# Nanobody recognition of a DUF6314 protein

The target is a DUF6314 domain-containing protein from Actinomycetes, possibly one domain of it: MDRYGDEEPDPRTLLGRWGFSRTIDDRFAGDRKTVDGTITLSADGERVRWYEEGTLHLDGQDLPVTRTMFVEPRGDGWFVVFEDGHDFHPWTTGEQVQHLCGRDLYSGRIDVGDRPEPDAWTVRWDVAGPEKDYTMTTRLTGGR

The starting nanobody is: EVQLVESGGGLVQAGGSLRLSCVASGIIGSINRMAWYRQPPGNERDWVATIFDGSPYYADSVKGRFTVSRDNAKNTLYLQMNSLEPEDTATYYCWDSQFYIWGQGTLVTVSS

The site lies across the target's strands and adjoining loops. The binder's CDR3 meets the strands around target I24, K33, L56, T66 and Y134, while CDR1, CDR2 and nearby framework face target F82 to H86 and C101. Residues are numbered sequentially along each chain, not by an antibody scheme.

All structures and outcomes here are predicted, and none is measured. Each trial is compared with the baseline, the best design up to that point.

## 1. I31T/Y100L

I31T/Y100L is expected to reduce affinity sharply. Position 31, in CDR1, has no steady contact before or after. In CDR3, L100 keeps the backbone pairing with target T66 and packs against target V65 and R67, but loses tyrosine's hydrogen bond to R67. Binder F99 also leaves target I24. These losses may contribute, and the starting design remains the baseline.

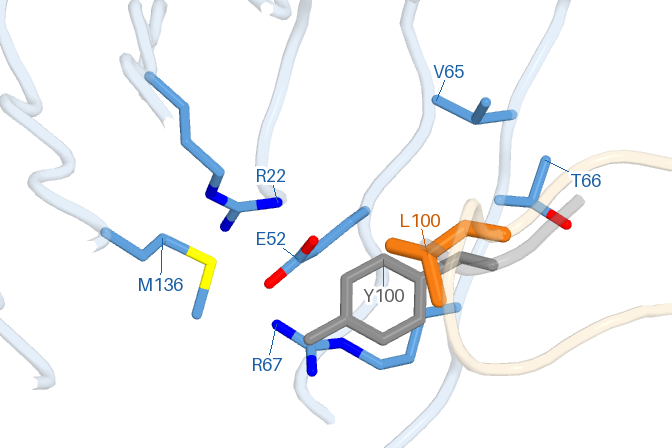
Y100L beside target V65, T66 and R67, with the old side chain gray, the new one orange and target residues blue. Each close-up shows one of several predicted models, with close polar atoms joined by dashes; the text follows the consensus of the predictions, so the two can differ.

## 2. F52L/Q98F

With F52L/Q98F, predicted affinity decreases. In CDR2, leucine still touches target C101. In CDR3, phenylalanine keeps target Y134 and exchanges K132 for M136. The contacts offer no clear explanation, and neither replacement is kept.

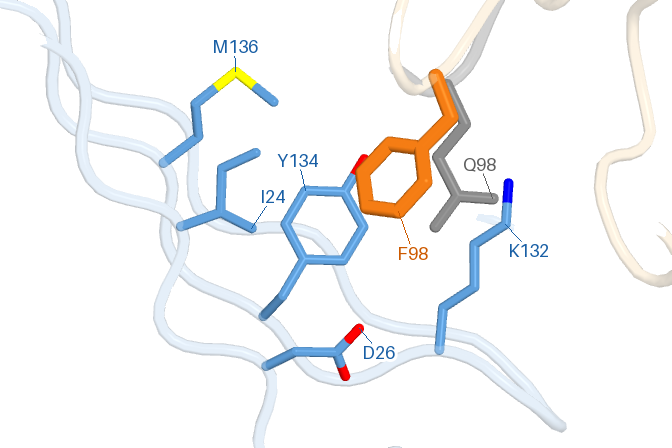
Q98F with target K132, Y134 and M136.

## 3. N32D/Q98Y

N32D/Q98Y leaves predicted affinity about level. In CDR1, D32 gives up a hydrogen bond to the target C101 backbone and gains one to target Y106, plus a salt bridge to K132, but sits near the like charge of D104. Y98 hydrogen-bonds to target D26, while binder W95 and F99 each lose a packing contact. Gains and costs may cancel, and the baseline stands.

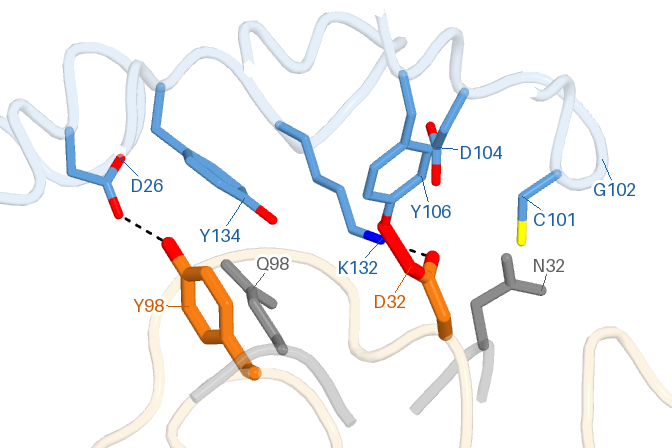
N32D and Q98Y near target D26, D104, Y106 and K132.

## 4. I31T/Y57R

I31T/Y57R is expected to enhance affinity. T31 only grazes target K132. In CDR2, Y57 simply rested against target H86, whereas arginine keeps that packing and hydrogen-bonds to H86 and the target D84 backbone. A long, positive hydrogen-bond donor plausibly suits this acidic loop, although its effect is not isolated. Both replacements enter the baseline.

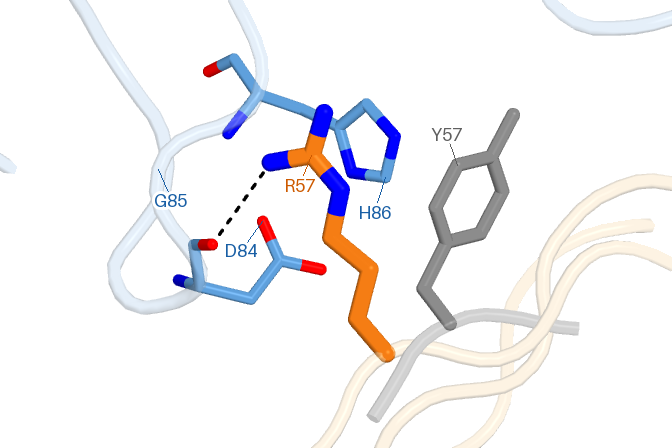
Y57R beside target D84, G85 and H86.

## 5. I27M/N32I/Q98M

I27M/N32I/Q98M comes out far behind in the prediction, with no reliable binding pose. In the baseline, CDR1 residue I27 packs against target K33 and L58, N32 bonds to the target C101 backbone, and Q98 lies against target K132 and Y134. Removing two polar amides may be costly, but the new contacts cannot be read. The variant is dropped.

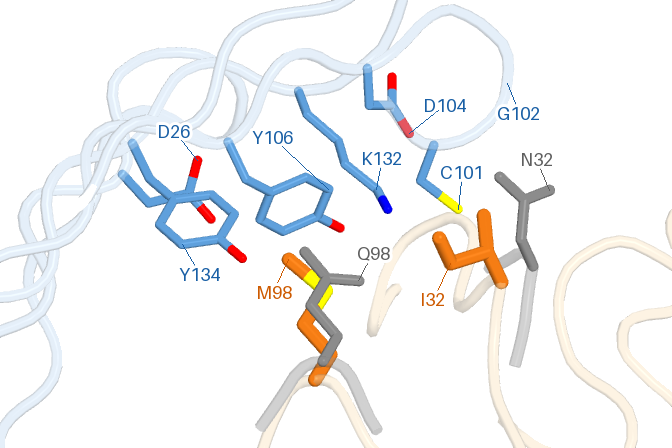
N32I and Q98M with target C101, K132 and Y134.

## 6. Q98Y/F99L/Y100L

Predicted affinity increases with the CDR3 replacements Q98Y/F99L/Y100L. Y98 packs against target I24 and Y134 and hydrogen-bonds to D26 and K33. L99 keeps target K33 and trades I24 for L56, while L100 preserves the backbone pairing with target T66. Binder V2 gains contacts with target L58, Q61 and L63.

Y98 and L100 each appeared earlier without benefit, so context seems to matter. Perhaps the smaller L99 leaves room for tyrosine beside target I24. All three are carried forward.

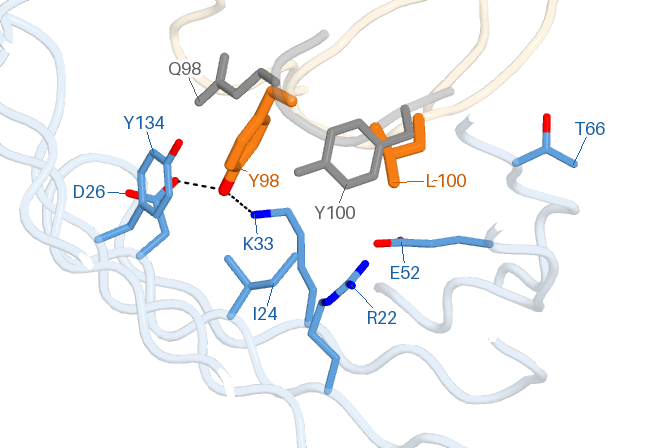
Y100L and Q98Y with target I24, D26, K33, T66 and Y134.

## 7. F52V/P56L

F52V/P56L is expected to be a much weaker binder, and yields no dependable pose. Both positions lie in CDR2, where F52 covered target H86 and C101 and P56 had no steady contact. Valine may be too short to replace the ring, or losing proline may loosen the loop. The baseline is unchanged.

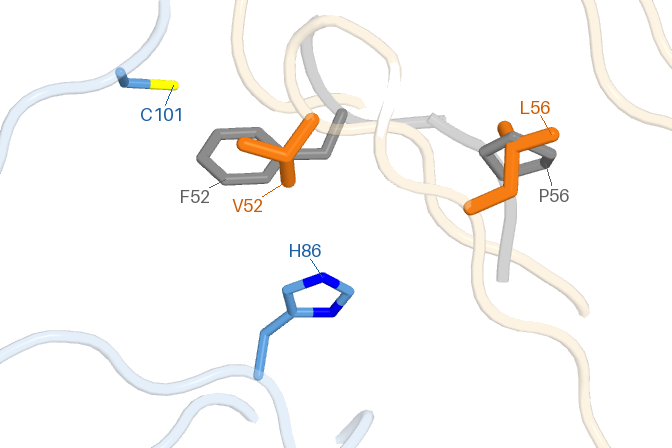
F52V and P56L with target H86 and C101.

## 8. N32D/S55D/P56L

N32D/S55D/P56L roughly ties the baseline in the prediction. D32 forms a salt bridge with target K132 but loses asparagine's hydrogen bond to D104. In CDR2, position 55 newly bonds to target H86, while binder R57 loses its bond to the target D84 backbone. L56 makes no steady contact, and its tolerance here points toward F52V as the likelier liability in trial 7. Nothing is adopted.

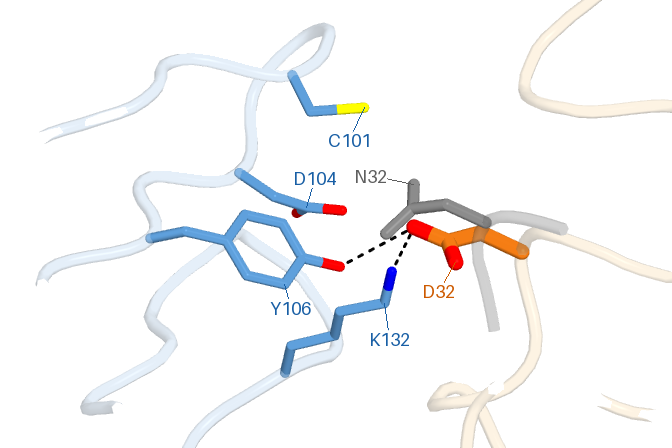
N32D among target C101, D104, Y106 and K132.

## 9. N32L/L99Q

Predicted affinity decreases steeply with N32L/L99Q, and no trustworthy pose emerges. Leucine cannot reproduce the hydrogen bonds from N32 to target D104, Y106 and K132. Glutamine puts a polar group where L99 packed against target K33 and L56. Either mismatch could be responsible, and both replacements are discarded.

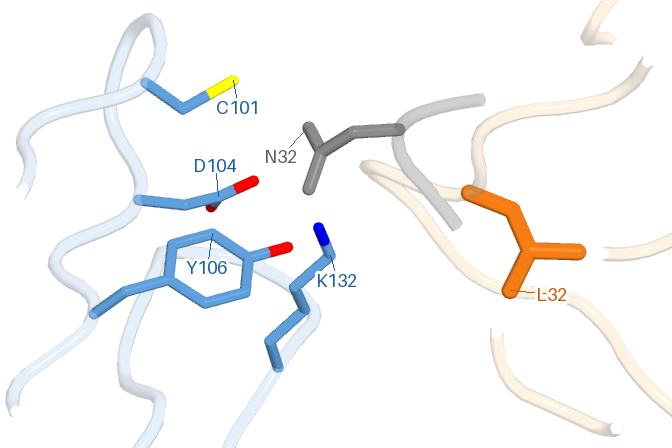
N32L, laid onto the earlier design's pose, near target D104, Y106 and K132.

## 10. N32A/F52Y

N32A/F52Y makes little difference to predicted affinity. Alanine gives up the hydrogen bonds of N32 and just brushes target Y106 and K132. Y52 retains target H86 and C101, adds F82 and H99, and hydrogen-bonds to H99. Tyrosine may be compensating, or position 32 may accept a small side chain more readily than a bulky nonpolar one. The baseline stays.

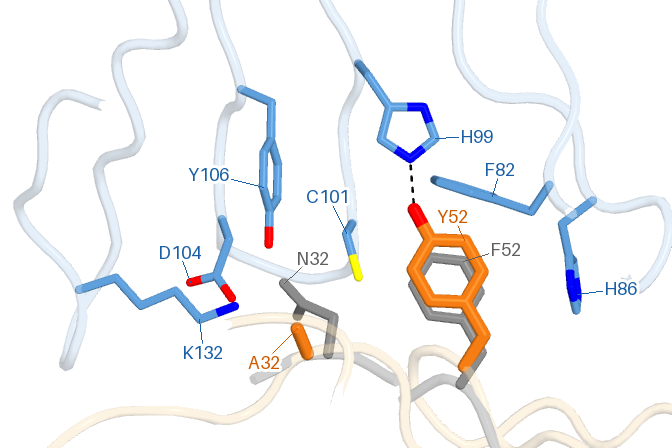
F52Y and N32A with target F82, H86, H99, Y106 and K132.

## 11. W95Y/Y98L

W95Y/Y98L is expected to reduce affinity greatly. At the base of CDR3, Y95 keeps tryptophan's bond to the target T66 backbone but loses its packing against R67. L98 retains only target Y134, surrendering I24 and the bonds to D26 and K33. Binder N32 loses contacts too. Shrinking both aromatic residues probably leaves the strands poorly covered, and neither change is kept.

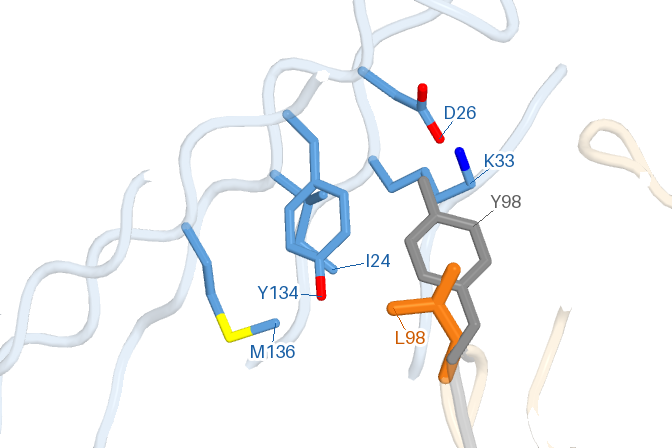
Y98L with target I24, D26, K33 and Y134.

## 12. R57I/L99Y

R57I/L99Y comes out behind in the prediction. Isoleucine loses arginine's hydrogen bonds to the target D84 and G85 backbone and its packing against H86. Y99 touches target K33 and L56, just as leucine did. The lost polar contacts are the more visible explanation, so far as the pair can be separated. The baseline holds.

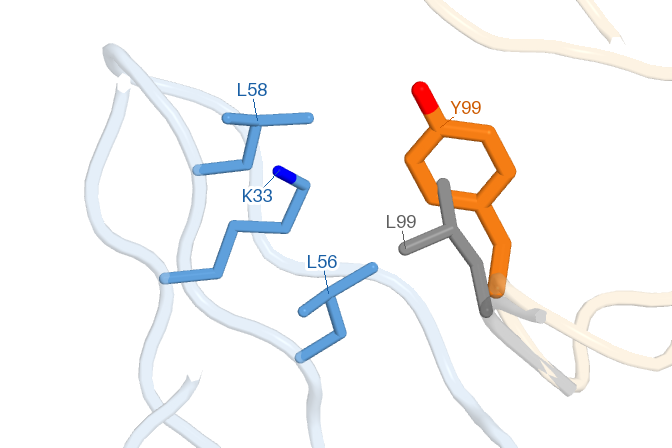
L99Y beside target K33, L56 and L58.

## 13. G29I/N32D

G29I/N32D is expected to be a stronger binder. Position 29, in CDR1, has no steady contact as either residue. D32 exchanges asparagine's several contacts for a salt bridge to target K132. Nearby, binder S30 now hydrogen-bonds to target E131, and binder T31 to target D104.

Since N32D brought no net gain in earlier combinations, isoleucine may help by restricting a loop that glycine left flexible. The pair joins the baseline.

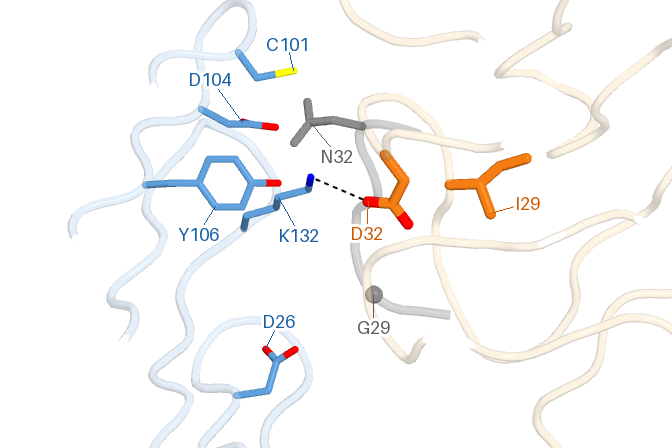
N32D and G29I with target D104, Y106 and K132.

## 14. I28N/L99F/L100V

With I28N/L99F/L100V, predicted affinity decreases markedly. In CDR1, N28 turns a glancing contact with target E131 into a hydrogen bond, but the bonds made by binder S30 and T31 disappear. F99 adds target L58, and V100 keeps leucine's partners. A disturbed CDR1 may outweigh the added contacts. The variant is set aside.

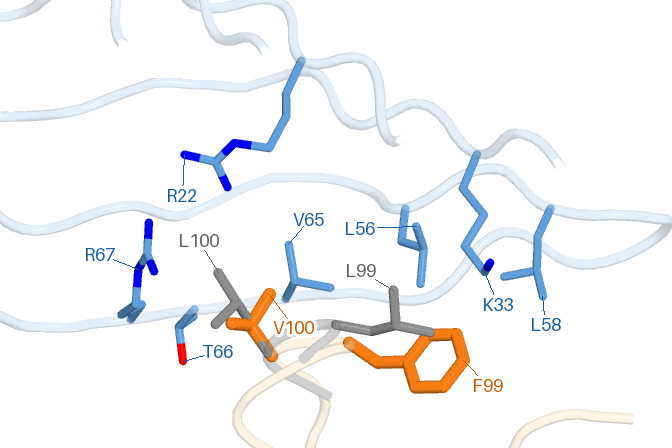
L100V and L99F with target K33, L56, L58, V65 and R67.

## 15. D53S/I101V

Predicted affinity is essentially unchanged by D53S/I101V. In CDR2, serine keeps aspartate's contact with target C101 and its bond to the G102 backbone. In CDR3, valine touches target L63 as isoleucine did. Both smaller residues seem adequate, but the baseline is retained.

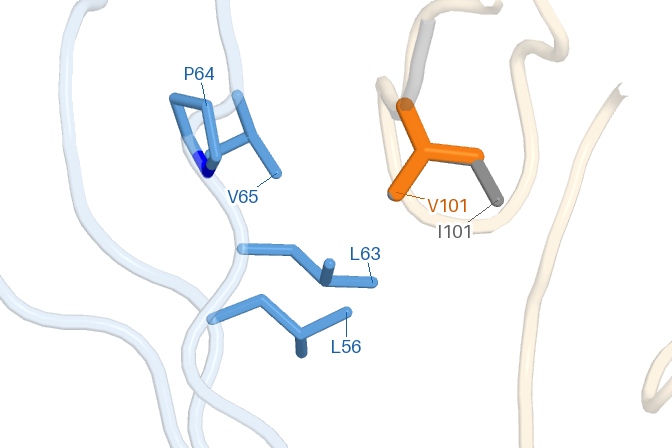
I101V beside target L63.

## 16. R33Y/Y98R

R33Y/Y98R is expected to be a weaker binder. In CDR1, Y33 still packs against target F82, but a hydrogen bond replaces the salt bridge to D84. R98 turns toward target E131 and K132, abandoning tyrosine's contacts with I24, D26, K33, Y134 and M136. Both changes plausibly cost something, and neither is adopted.

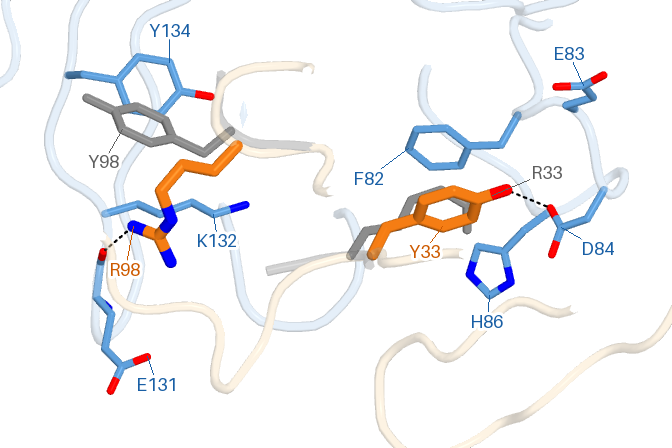
Y98R and R33Y with target F82, D84, E131, K132 and Y134.

## 17. D32L/Y98L

D32L/Y98L is expected to reduce affinity. L32 cannot form the salt bridge and only skims target K132, while L98 again holds only target Y134. Binder T31 also loses its bond to target D104. Nonpolar side chains appear ill matched to the charged partners at these positions. The baseline remains.

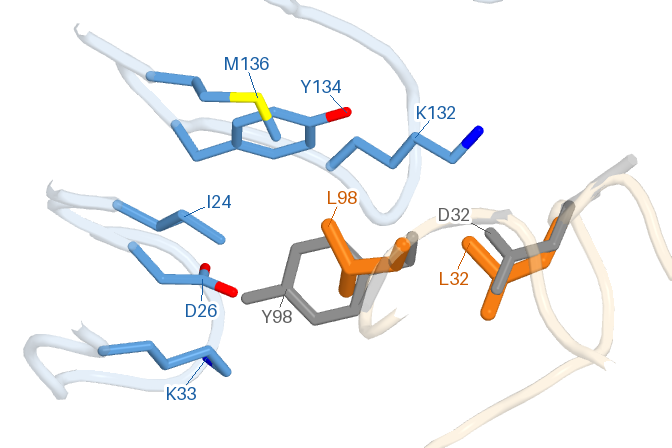
Y98L and D32L with target D26, K33, K132 and Y134.

## 18. T31I/Y98N

T31I/Y98N falls far behind in the prediction. Isoleucine lacks the hydroxyl that bonded to target D104. N98 hydrogen-bonds to target K132 but loses all of tyrosine's packing, suggesting that polarity alone is insufficient there. The salt bridge from binder R33 to target D84 also disappears. Neither replacement is kept.

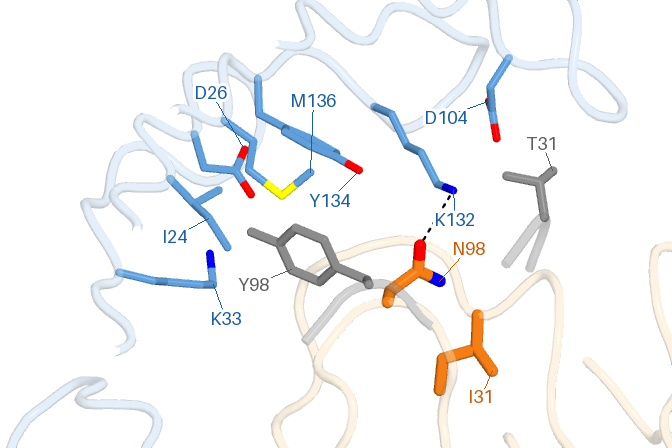
Y98N and T31I with target I24, D26, D104, K132 and Y134.

## What the target wants

The best design is that of trial 13, carrying G29I/I31T/N32D/Y57R/Q98Y/F99L/Y100L. It comes out far ahead of the start in the prediction, with a confidently modelled interface.

Its sequence is: EVQLVESGGGLVQAGGSLRLSCVASGIIISTDRMAWYRQPPGNERDWVATIFDGSPRYADSVKGRFTVSRDNAKNTLYLQMNSLEPEDTATYYCWDSYLLIWGQGTLVTVSS

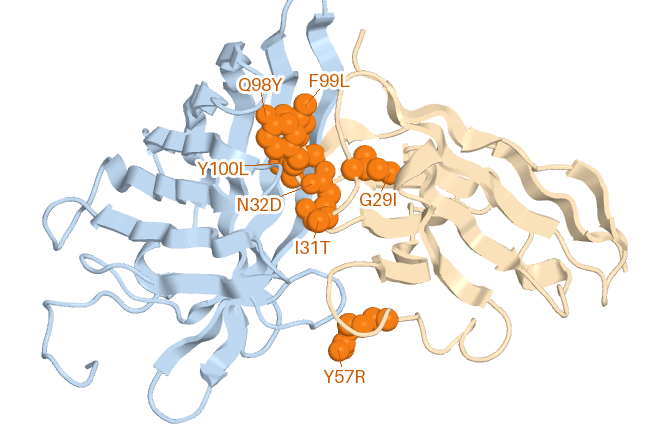
The final complex, with the target pale blue, the binder pale orange and side chains that differ from the start as orange spheres.

On the target's strands, the predictions favor tyrosine at binder position 98, combining ring packing with hydrogen bonds to target D26 and K33. They favor it together with leucines at 99 and 100, while binder W95, W102 and the backbone of residue 100 hold target T66.

At the target's loops, they favor arginines at binder positions 33 and 57 facing target D84, and an aromatic ring at 52 against target H86. In CDR1, they favor T31 bonding to target D104 and D32 pairing with target K132, possibly supported by I29. Binder positions 53 and 101 appear to tolerate smaller residues.

The predictions disfavor bulky nonpolar residues at binder position 32, aliphatic residues at 52 and 57, and giving up Y98 or L99. Because replacements were always tested in combination, these preferences are inferences that may depend on their neighbors.